# Reshaping a nanobody against a calcineurin-like phosphoesterase

The starting design was a 114-residue nanobody set against a mostly helical surface of a calcineurin-like phosphoesterase domain-containing protein from Pleosporaceae. All structures here were modeled, and all binding outcomes were predicted from them rather than measured.

Target sequence: MPLFTPQFQIVSDLHLETPLTTPQYTSFRLNFQANNLILLGDIGLVVNCRLFDFLRRTLEQNRGCRVFYILGNHEPYQTTYEQAHGLLRDFEQDAKEAFGGRFKFLCRDRYVVDKNITILCDGLGLAKTYSGASWFLDSYTM

Starting nanobody: QVQLVESGGGLVQAEGSLRLSCLVSGDISNMPYMGWYRQAPGKQREFVARIYSDGGTNYADSVRGRFTISKDNSKKTLYLQMGSLQPEDTAVYYCRLLSGGTYWGQGTQVTVSS

The predicted pose of the binder on its target:
Amino acid sequence: MPLFTPQFQIVSDLHLETPLTTPQYTSFRLNFQANNLILLGDIGLVVNCRLFDFLRRTLEQNRGCRVFYILGNHEPYQTTYEQAHGLLRDFEQDAKEAFGGRFKFLCRDRYVVDKNITILCDGLGLAKTYSGASWFLDSYTM
Amino acid sequence: QVQLVESGGGLVQAEGSLRLSCLVSGDISNMPYMGWYRQAPGKQREFVARIYSDGGTNYADSVRGRFTISKDNSKKTLYLQMGSLQPEDTAVYYCRLLSGGTYWGQGTQVTVSS
């Protein structure tokens, strides 16, 4: 039985809704480097249905990967935090059937990856993780 | 408020076909996704099919290849074409919208006789 060390890629501040005249939701391609992807906020706007098309394609194209989503400042633009939260919770619930539960929305939550690694989200964005894991930091986090 | 009205259910023989419709009171062209669920007596509601704004779809394994989800934005209608129906497909079918909250229709009964 192979011991599989989880690897994480953190991506934030993509702003796929920009530029407004030619949004990037369909053209942007993420260079996947890990088996766990953390979308650490400001990815796009929840009022843009193409954000959810992007999430679906990301999950379909990377079938071995789990995706974690944490809200940033921009996702609720033109709506409310409650509605943005609800849309992402509903996507997570539906992902159980469509994607084997590989999508997790974290808001004041924790997710246990294995006995050594827990992702914590405390409302500040990136959750803390500890011990044993291999990490990749994507250039997009800068 | 968004209202959903399902129709097209009924009694059909095994191996038969039905087309379900879900008329939406509002615009559906920009909804993140829409879908069909079903609930058989004494069971939990289960996912059947989903369509995204770009036309992409997902199906439950139990209906893949037999059912087809589609939508017509101009008619504000979501469809489920059901073919090769089996008694196990007997259930109340619900359409679902995700638009700032979850909206469900009242359901339409599909009964498949052997």

Numbering runs sequentially along each chain, without an antibody scheme. In CDR1, the binder's P32 and Y33 rested on target F52 and F91. CDR2 reached from target C49, D53, R56 and R57 across to D94 and A98, while CDR3 met target L87, D90 and D94. Each trial mutated the template, meaning the best binder so far.

## Trial 1

S53K/N58F/L98H/G101H altered two loops. S53 had hydrogen-bonded to target D53, N58 touched target A98, and L98 lay against target L87 and D90. G101 had no lasting contact.

Predicted binding was greatly reduced, and no reliable pose emerged to show which mutation was responsible.

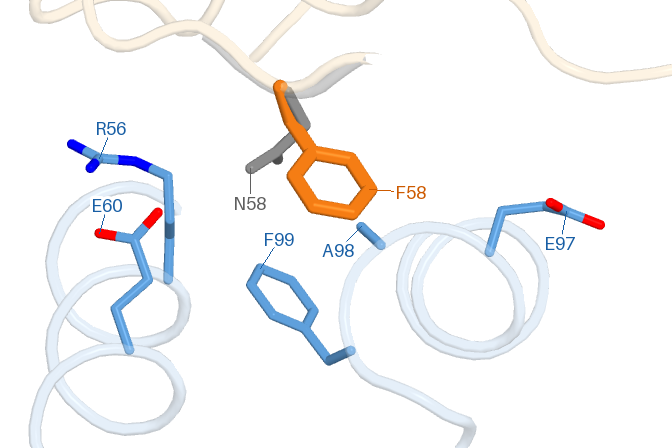
N58F overlaid on the template pose near target A98 and F99, with the old side chain gray, the new one orange and target residues blue. In every panel, a dashed line is a polar contact in that particular model; only those that persist from model to model count as bonds in the text.

## Trial 2

Y33R/D54K/G56Y/G100Q replaced the ring on target F91, the aspartate salt-bridged to target R56 and R57, and glycines that grazed target R56 and Q83.

The result was a large predicted loss, with no dependable pose. A lysine facing two arginines may have been repelled.

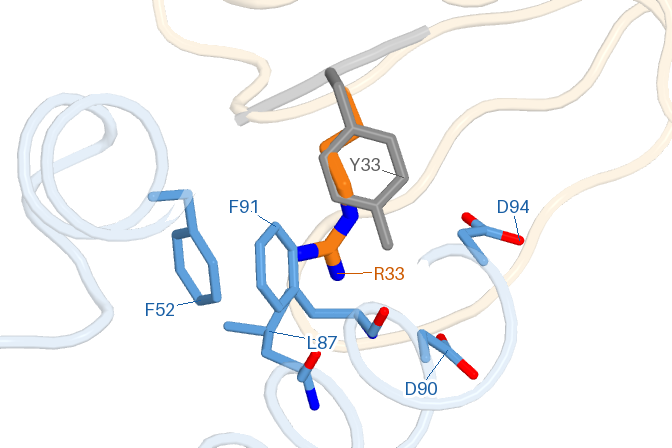
Y33R overlaid on the template pose beside target F91 and D94.

## Trial 3

In Y33F/R50E/D54N/R96A, the tyrosine had hydrogen-bonded to the backbone of target F91. The others held salt bridges: R50 to target D94, D54 to target R56 and R57, and R96 to target D90 and D94.

By the model, this variant was far less likely to bind. Its placement was uncertain, plausibly because so much charge pairing had gone.

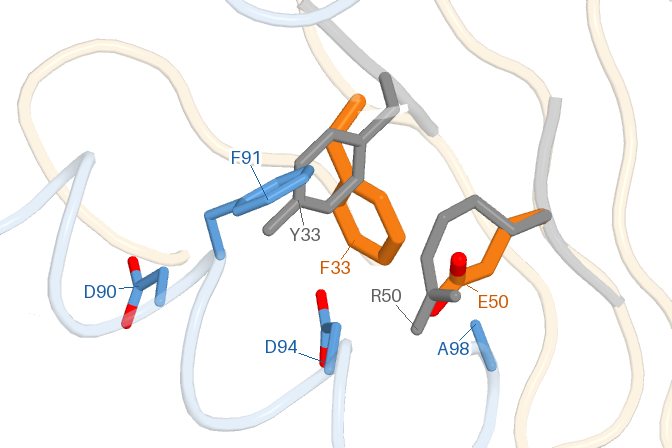
Y33F/R50E overlaid on the template pose near target F91 and D94.

## Trial 4

R50D/Y52F/D54S/G100W changed both charged CDR2 contacts, the tyrosine against target R56 and F91, and the glycine near target Q83.

Predicted binding fell sharply, leaving no convincing complex. An aspartate facing target D94 was one possible cause.

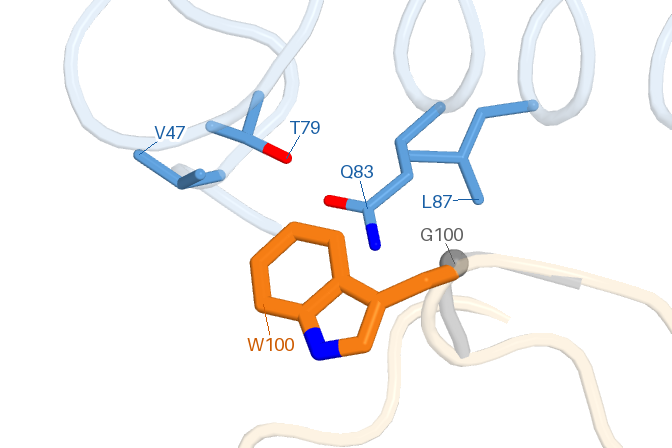
G100W overlaid on the template pose near target V47, Q83 and L87.

## Trial 5

M31K/R50T exchanged a methionine that brushed target C49 and the arginine paired with target D94.

A large predicted loss followed, without a settled pose. Threonine, short and neutral, probably could not stand in for arginine, although M31K may have contributed.

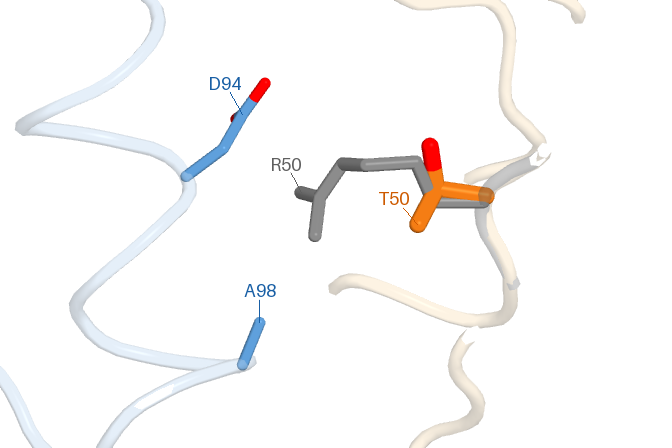
R50T overlaid on the template pose beside target D94 and A98.

## Trial 6

D54I/T102D replaced the partner of target R56 and R57, along with a threonine hydrogen-bonded to target D90.

Predicted binding was much reduced, and the binder could not be placed reliably. Both mutations were suspect: isoleucine cannot form salt bridges, and aspartate might repel target D90.

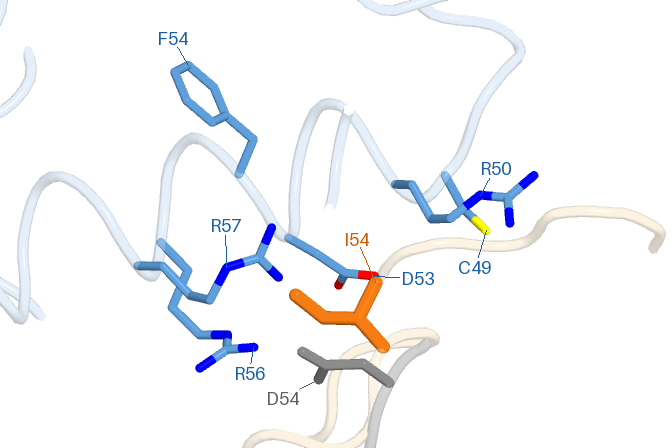
D54I overlaid on the template pose near target D53, R56 and R57.

## Trial 7

P32Y/G100R enlarged the proline resting on target F52 and the glycine that skimmed target Q83.

The predicted gain was large, and this became the template. Y32 lay against target C49 and F52, while R100 found no stable partner. The binder's R50 added a salt bridge to target E97, though Y33 lost its hydrogen bond to target F91 and R96 its bridge to target D90. Broader hydrophobic coverage by the ring seemed the likelier explanation, but neither mutation was tested alone.

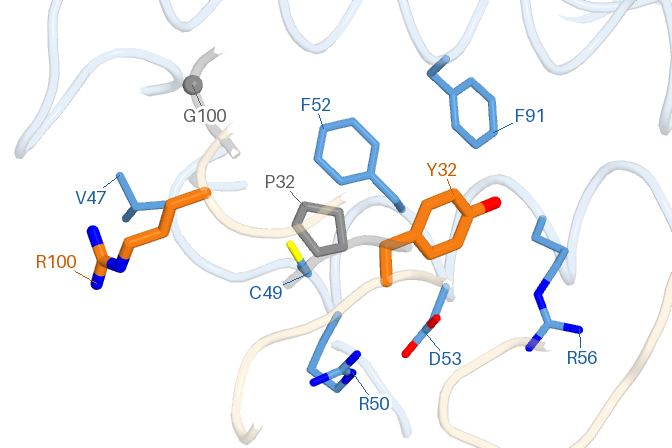
P32Y/G100R with target V47, C49, F52 and F91.

## Trial 8

M31V/D54S shortened the methionine at the edge of target C49 and removed the aspartate bridged to target R56.

The model made binding far less likely and gave no trustworthy pose. Serine, although polar, may have been a poor substitute for a charge opposite arginine.

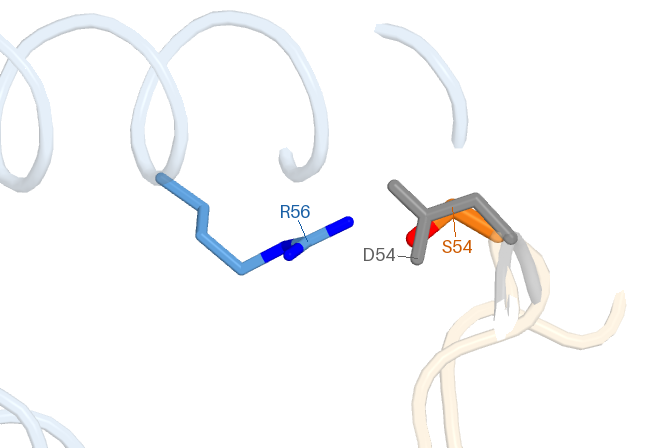
D54S overlaid on the template pose beside target R56.

## Trial 9

R50Y/R96S replaced two arginines that shared target D94, the first also reaching target E97.

Predicted binding dropped steeply, with no clear pose. This acidic patch presumably needed a positive partner, though the arginines' separate roles remained unresolved.

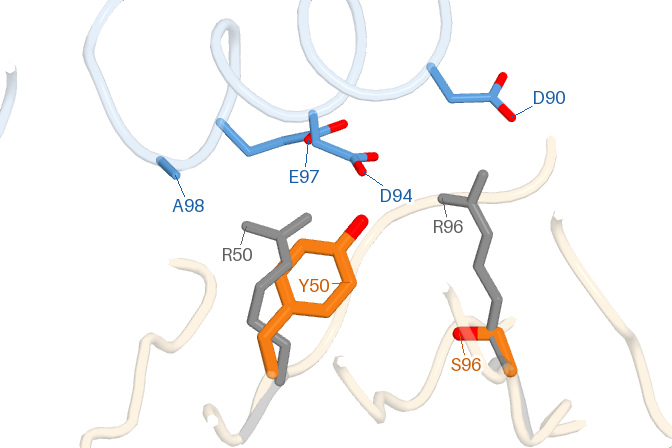
R50Y/R96S overlaid on the template pose near target D90, D94 and E97.

## Trial 10

S29N/Y52F changed a serine with no regular contact and took the hydroxyl off the ring lying against target R56.

Predicted binding improved, and both mutations were carried forward. N29 stayed unengaged, while the binder's F52 touched target F52 and F91 as well as R56. A purely nonpolar ring probably suited this aromatic patch, since burying a hydroxyl is costly unless it finds a partner.

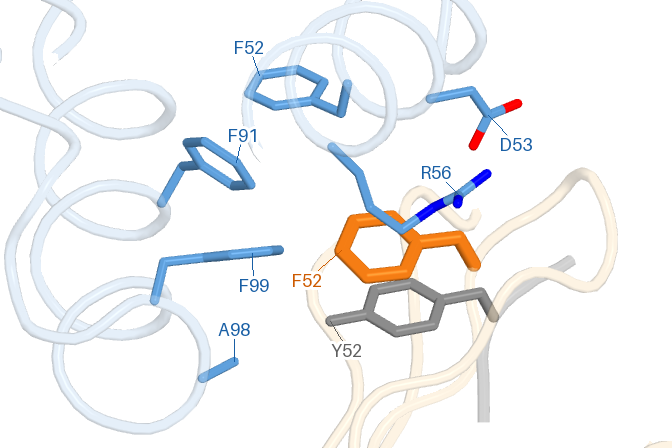
Y52F among target F52, R56 and F91.

## Trial 11

N30D/Y33I/F52Y/R100G spanned all three loops. N30 had hydrogen-bonded to the backbone of target V47, and Y33 met target F91 and D94. The binder's F52 sat on the aromatic patch, and R100 grazed target Q83.

Predicted binding was reduced. The pose shifted: D30 had no steady partner, I33 moved to target C49, and Y32 left target C49 and F52. Y52 kept its position's contacts and added target D53, so disturbed CDR1 packing may explain the loss.

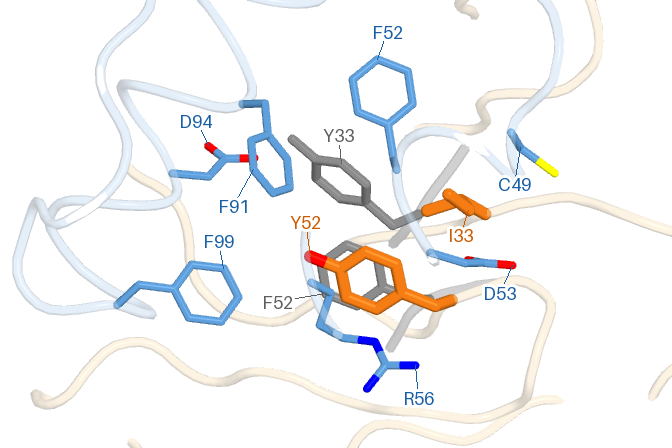
F52Y/Y33I with target C49, F52, R56 and F91.

## Trial 12

Y32P/F52Y restored two starting residues. Y32 had touched target V47, C49, F52 and L87 and hydrogen-bonded to the backbone of target V46. The binder's F52 had met target F52, R56 and F91.

This brought a large predicted loss. In a shifted pose, P32 only brushed target C49, and Y33 lost its contact with target F91. Y52 stayed engaged, suggesting that the missing ring at position 32 mattered more.

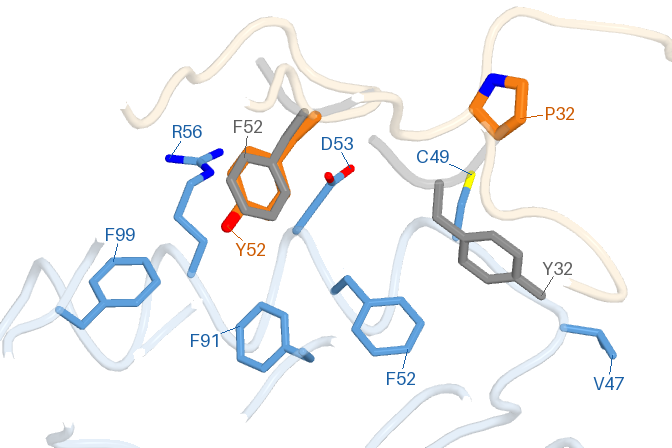
F52Y/Y32P with target V47, C49, F52 and F91.

## Trial 13

S53H/G56T enlarged a serine that touched target C49 and hydrogen-bonded to target D53, and a glycine just within reach of target R56.

Binding became much less likely, by the model, and no firm pose was found. This CDR2 turn may have had little room for larger side chains.

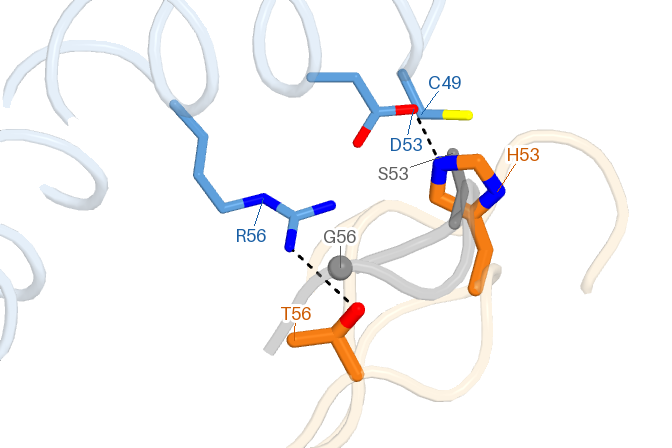
S53H/G56T overlaid on the template pose near target C49, D53 and R56.

## Trial 14

N30D/G56E put acids in place of the asparagine bonded to target V47 and the glycine beside target R56.

Predicted binding was greatly reduced, even though D30 formed a salt bridge with target R50 and E56 with target R56. E56 also sat near the like charge of target E60, Y32 lost target V46 and L87, and Y33 lost target F91. Those costs may have outweighed the new bridges.

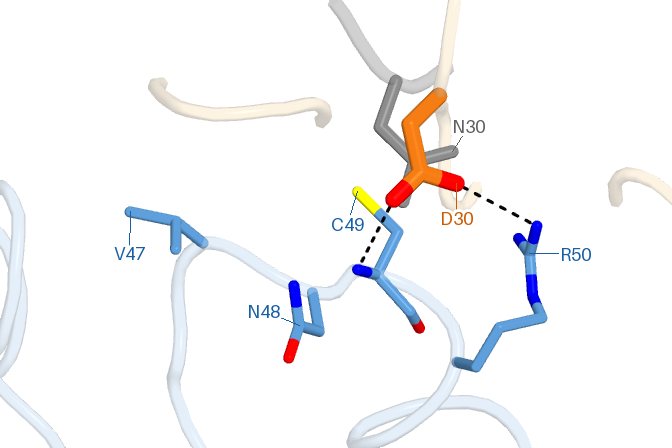
N30D near target V47, C49 and R50, with the template overlaid on the new pose.

## Trial 15

F52S/D54E removed the ring on the target's aromatic patch and lengthened the acid paired with target R56 and R57.

The predicted loss was large, and the pose indeterminate. Losing the ring could have sufficed, so glutamate's suitability remained an open question.

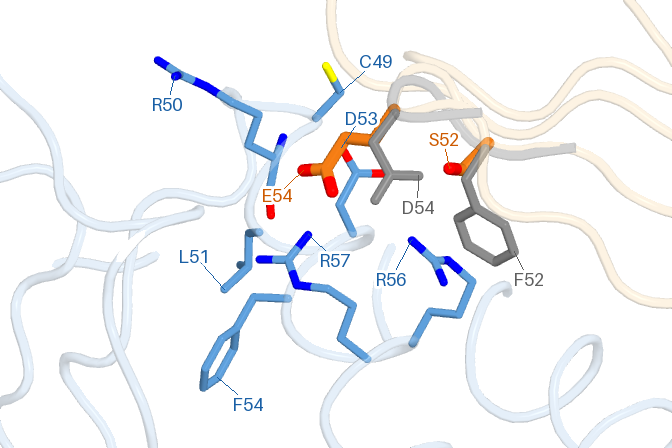
D54E/F52S overlaid on the template pose near target D53, R56 and R57.

## Trial 16

S53A/G56R removed the hydroxyl bonded to target D53 and replaced the glycine next to target R56.

Predicted binding fell heavily, with no credible pose. The lost hydrogen bond may have mattered, and the turn may have needed glycine's small size or flexibility.

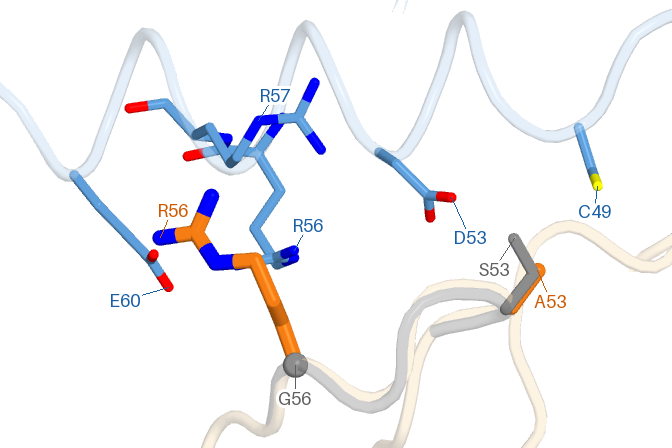
S53A/G56R overlaid on the template pose near target D53, R56 and E60.

## Trial 17

N29S/Y33F/N58Q/L98K changed one unengaged residue and three at the interface. Y33 had touched target F91 and hydrogen-bonded to target D94, N58 lay on target A98 and F99, and L98 on target L87 and D90.

A predicted gain made this the template. K98 formed a salt bridge with target D90, F33 rested on target D94, Q58 kept target A98, and S29 grazed target R50. N30 and M31 gained hydrogen bonds to target C49 and R50, while Y32 lost target V46 and L87 and the binder's R50 lost its bridge to target D94. The new charge pair was a plausible contributor, but its effect was not isolated.

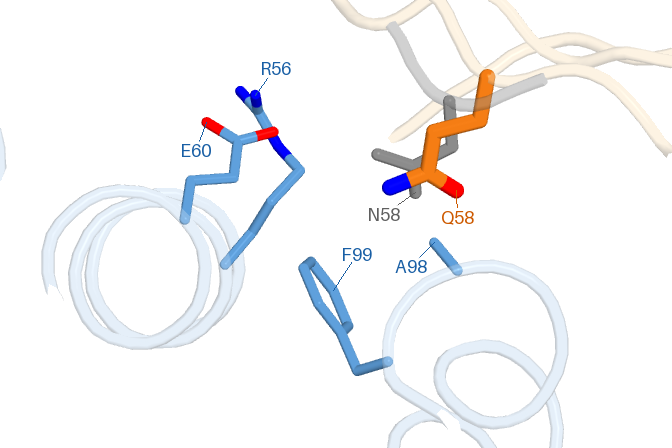
N58Q beside target A98 and F99.

## The resulting design

The best design came from trial 17. It carried P32Y/Y33F/Y52F/N58Q/L98K/G100R, with a confidently modeled interface and a large predicted gain over the start.

Final nanobody: QVQLVESGGGLVQAEGSLRLSCLVSGDISNMYFMGWYRQAPGKQREFVARIFSDGGTQYADSVRGRFTISKDNSKKTLYLQMGSLQPEDTAVYYCRLKSRGTYWGQGTQVTVSS

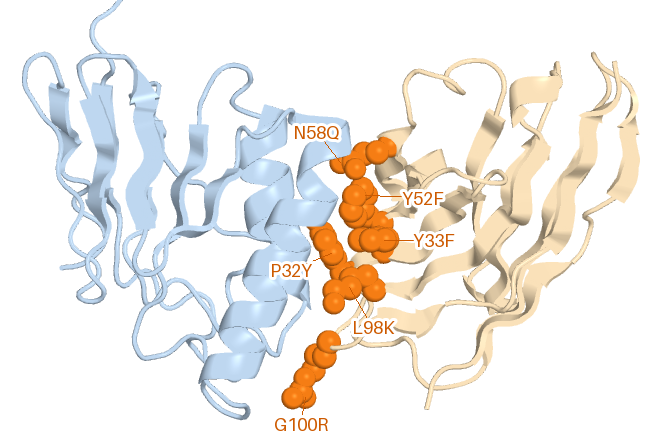
The final complex, with the target pale blue, the binder pale orange and side chains that differ from the start as orange spheres.

## What this target wants from a binder

Mutations always came in groups, so preferences at single positions are inferences. The predictions favored aromatic side chains at binder positions 32, 33 and 52. In the final complex, Y32 covered target C49, F52, D53 and F91, while the binder's F33 and F52 lay against target D94 and R56, respectively.

They also favored matched charges: binder D54 opposite target R56, and binder R96 and K98 opposite target D94 and D90. Every variant lacking the binder's R50 suffered a large predicted loss, although that arginine ended up hydrogen-bonded to the backbone of target D94, so its reach may matter alongside its charge. Neutral hydrogen-bonding residues suited the binder's N30, against the backbone of target V47 and C49, and S53, which finished bonded to target R50.

The predictions argued against replacing the binder's R50, S53, D54 or R96, stripping its interface rings, putting an acid at position 30, or giving G56 a side chain, even one able to form a salt bridge.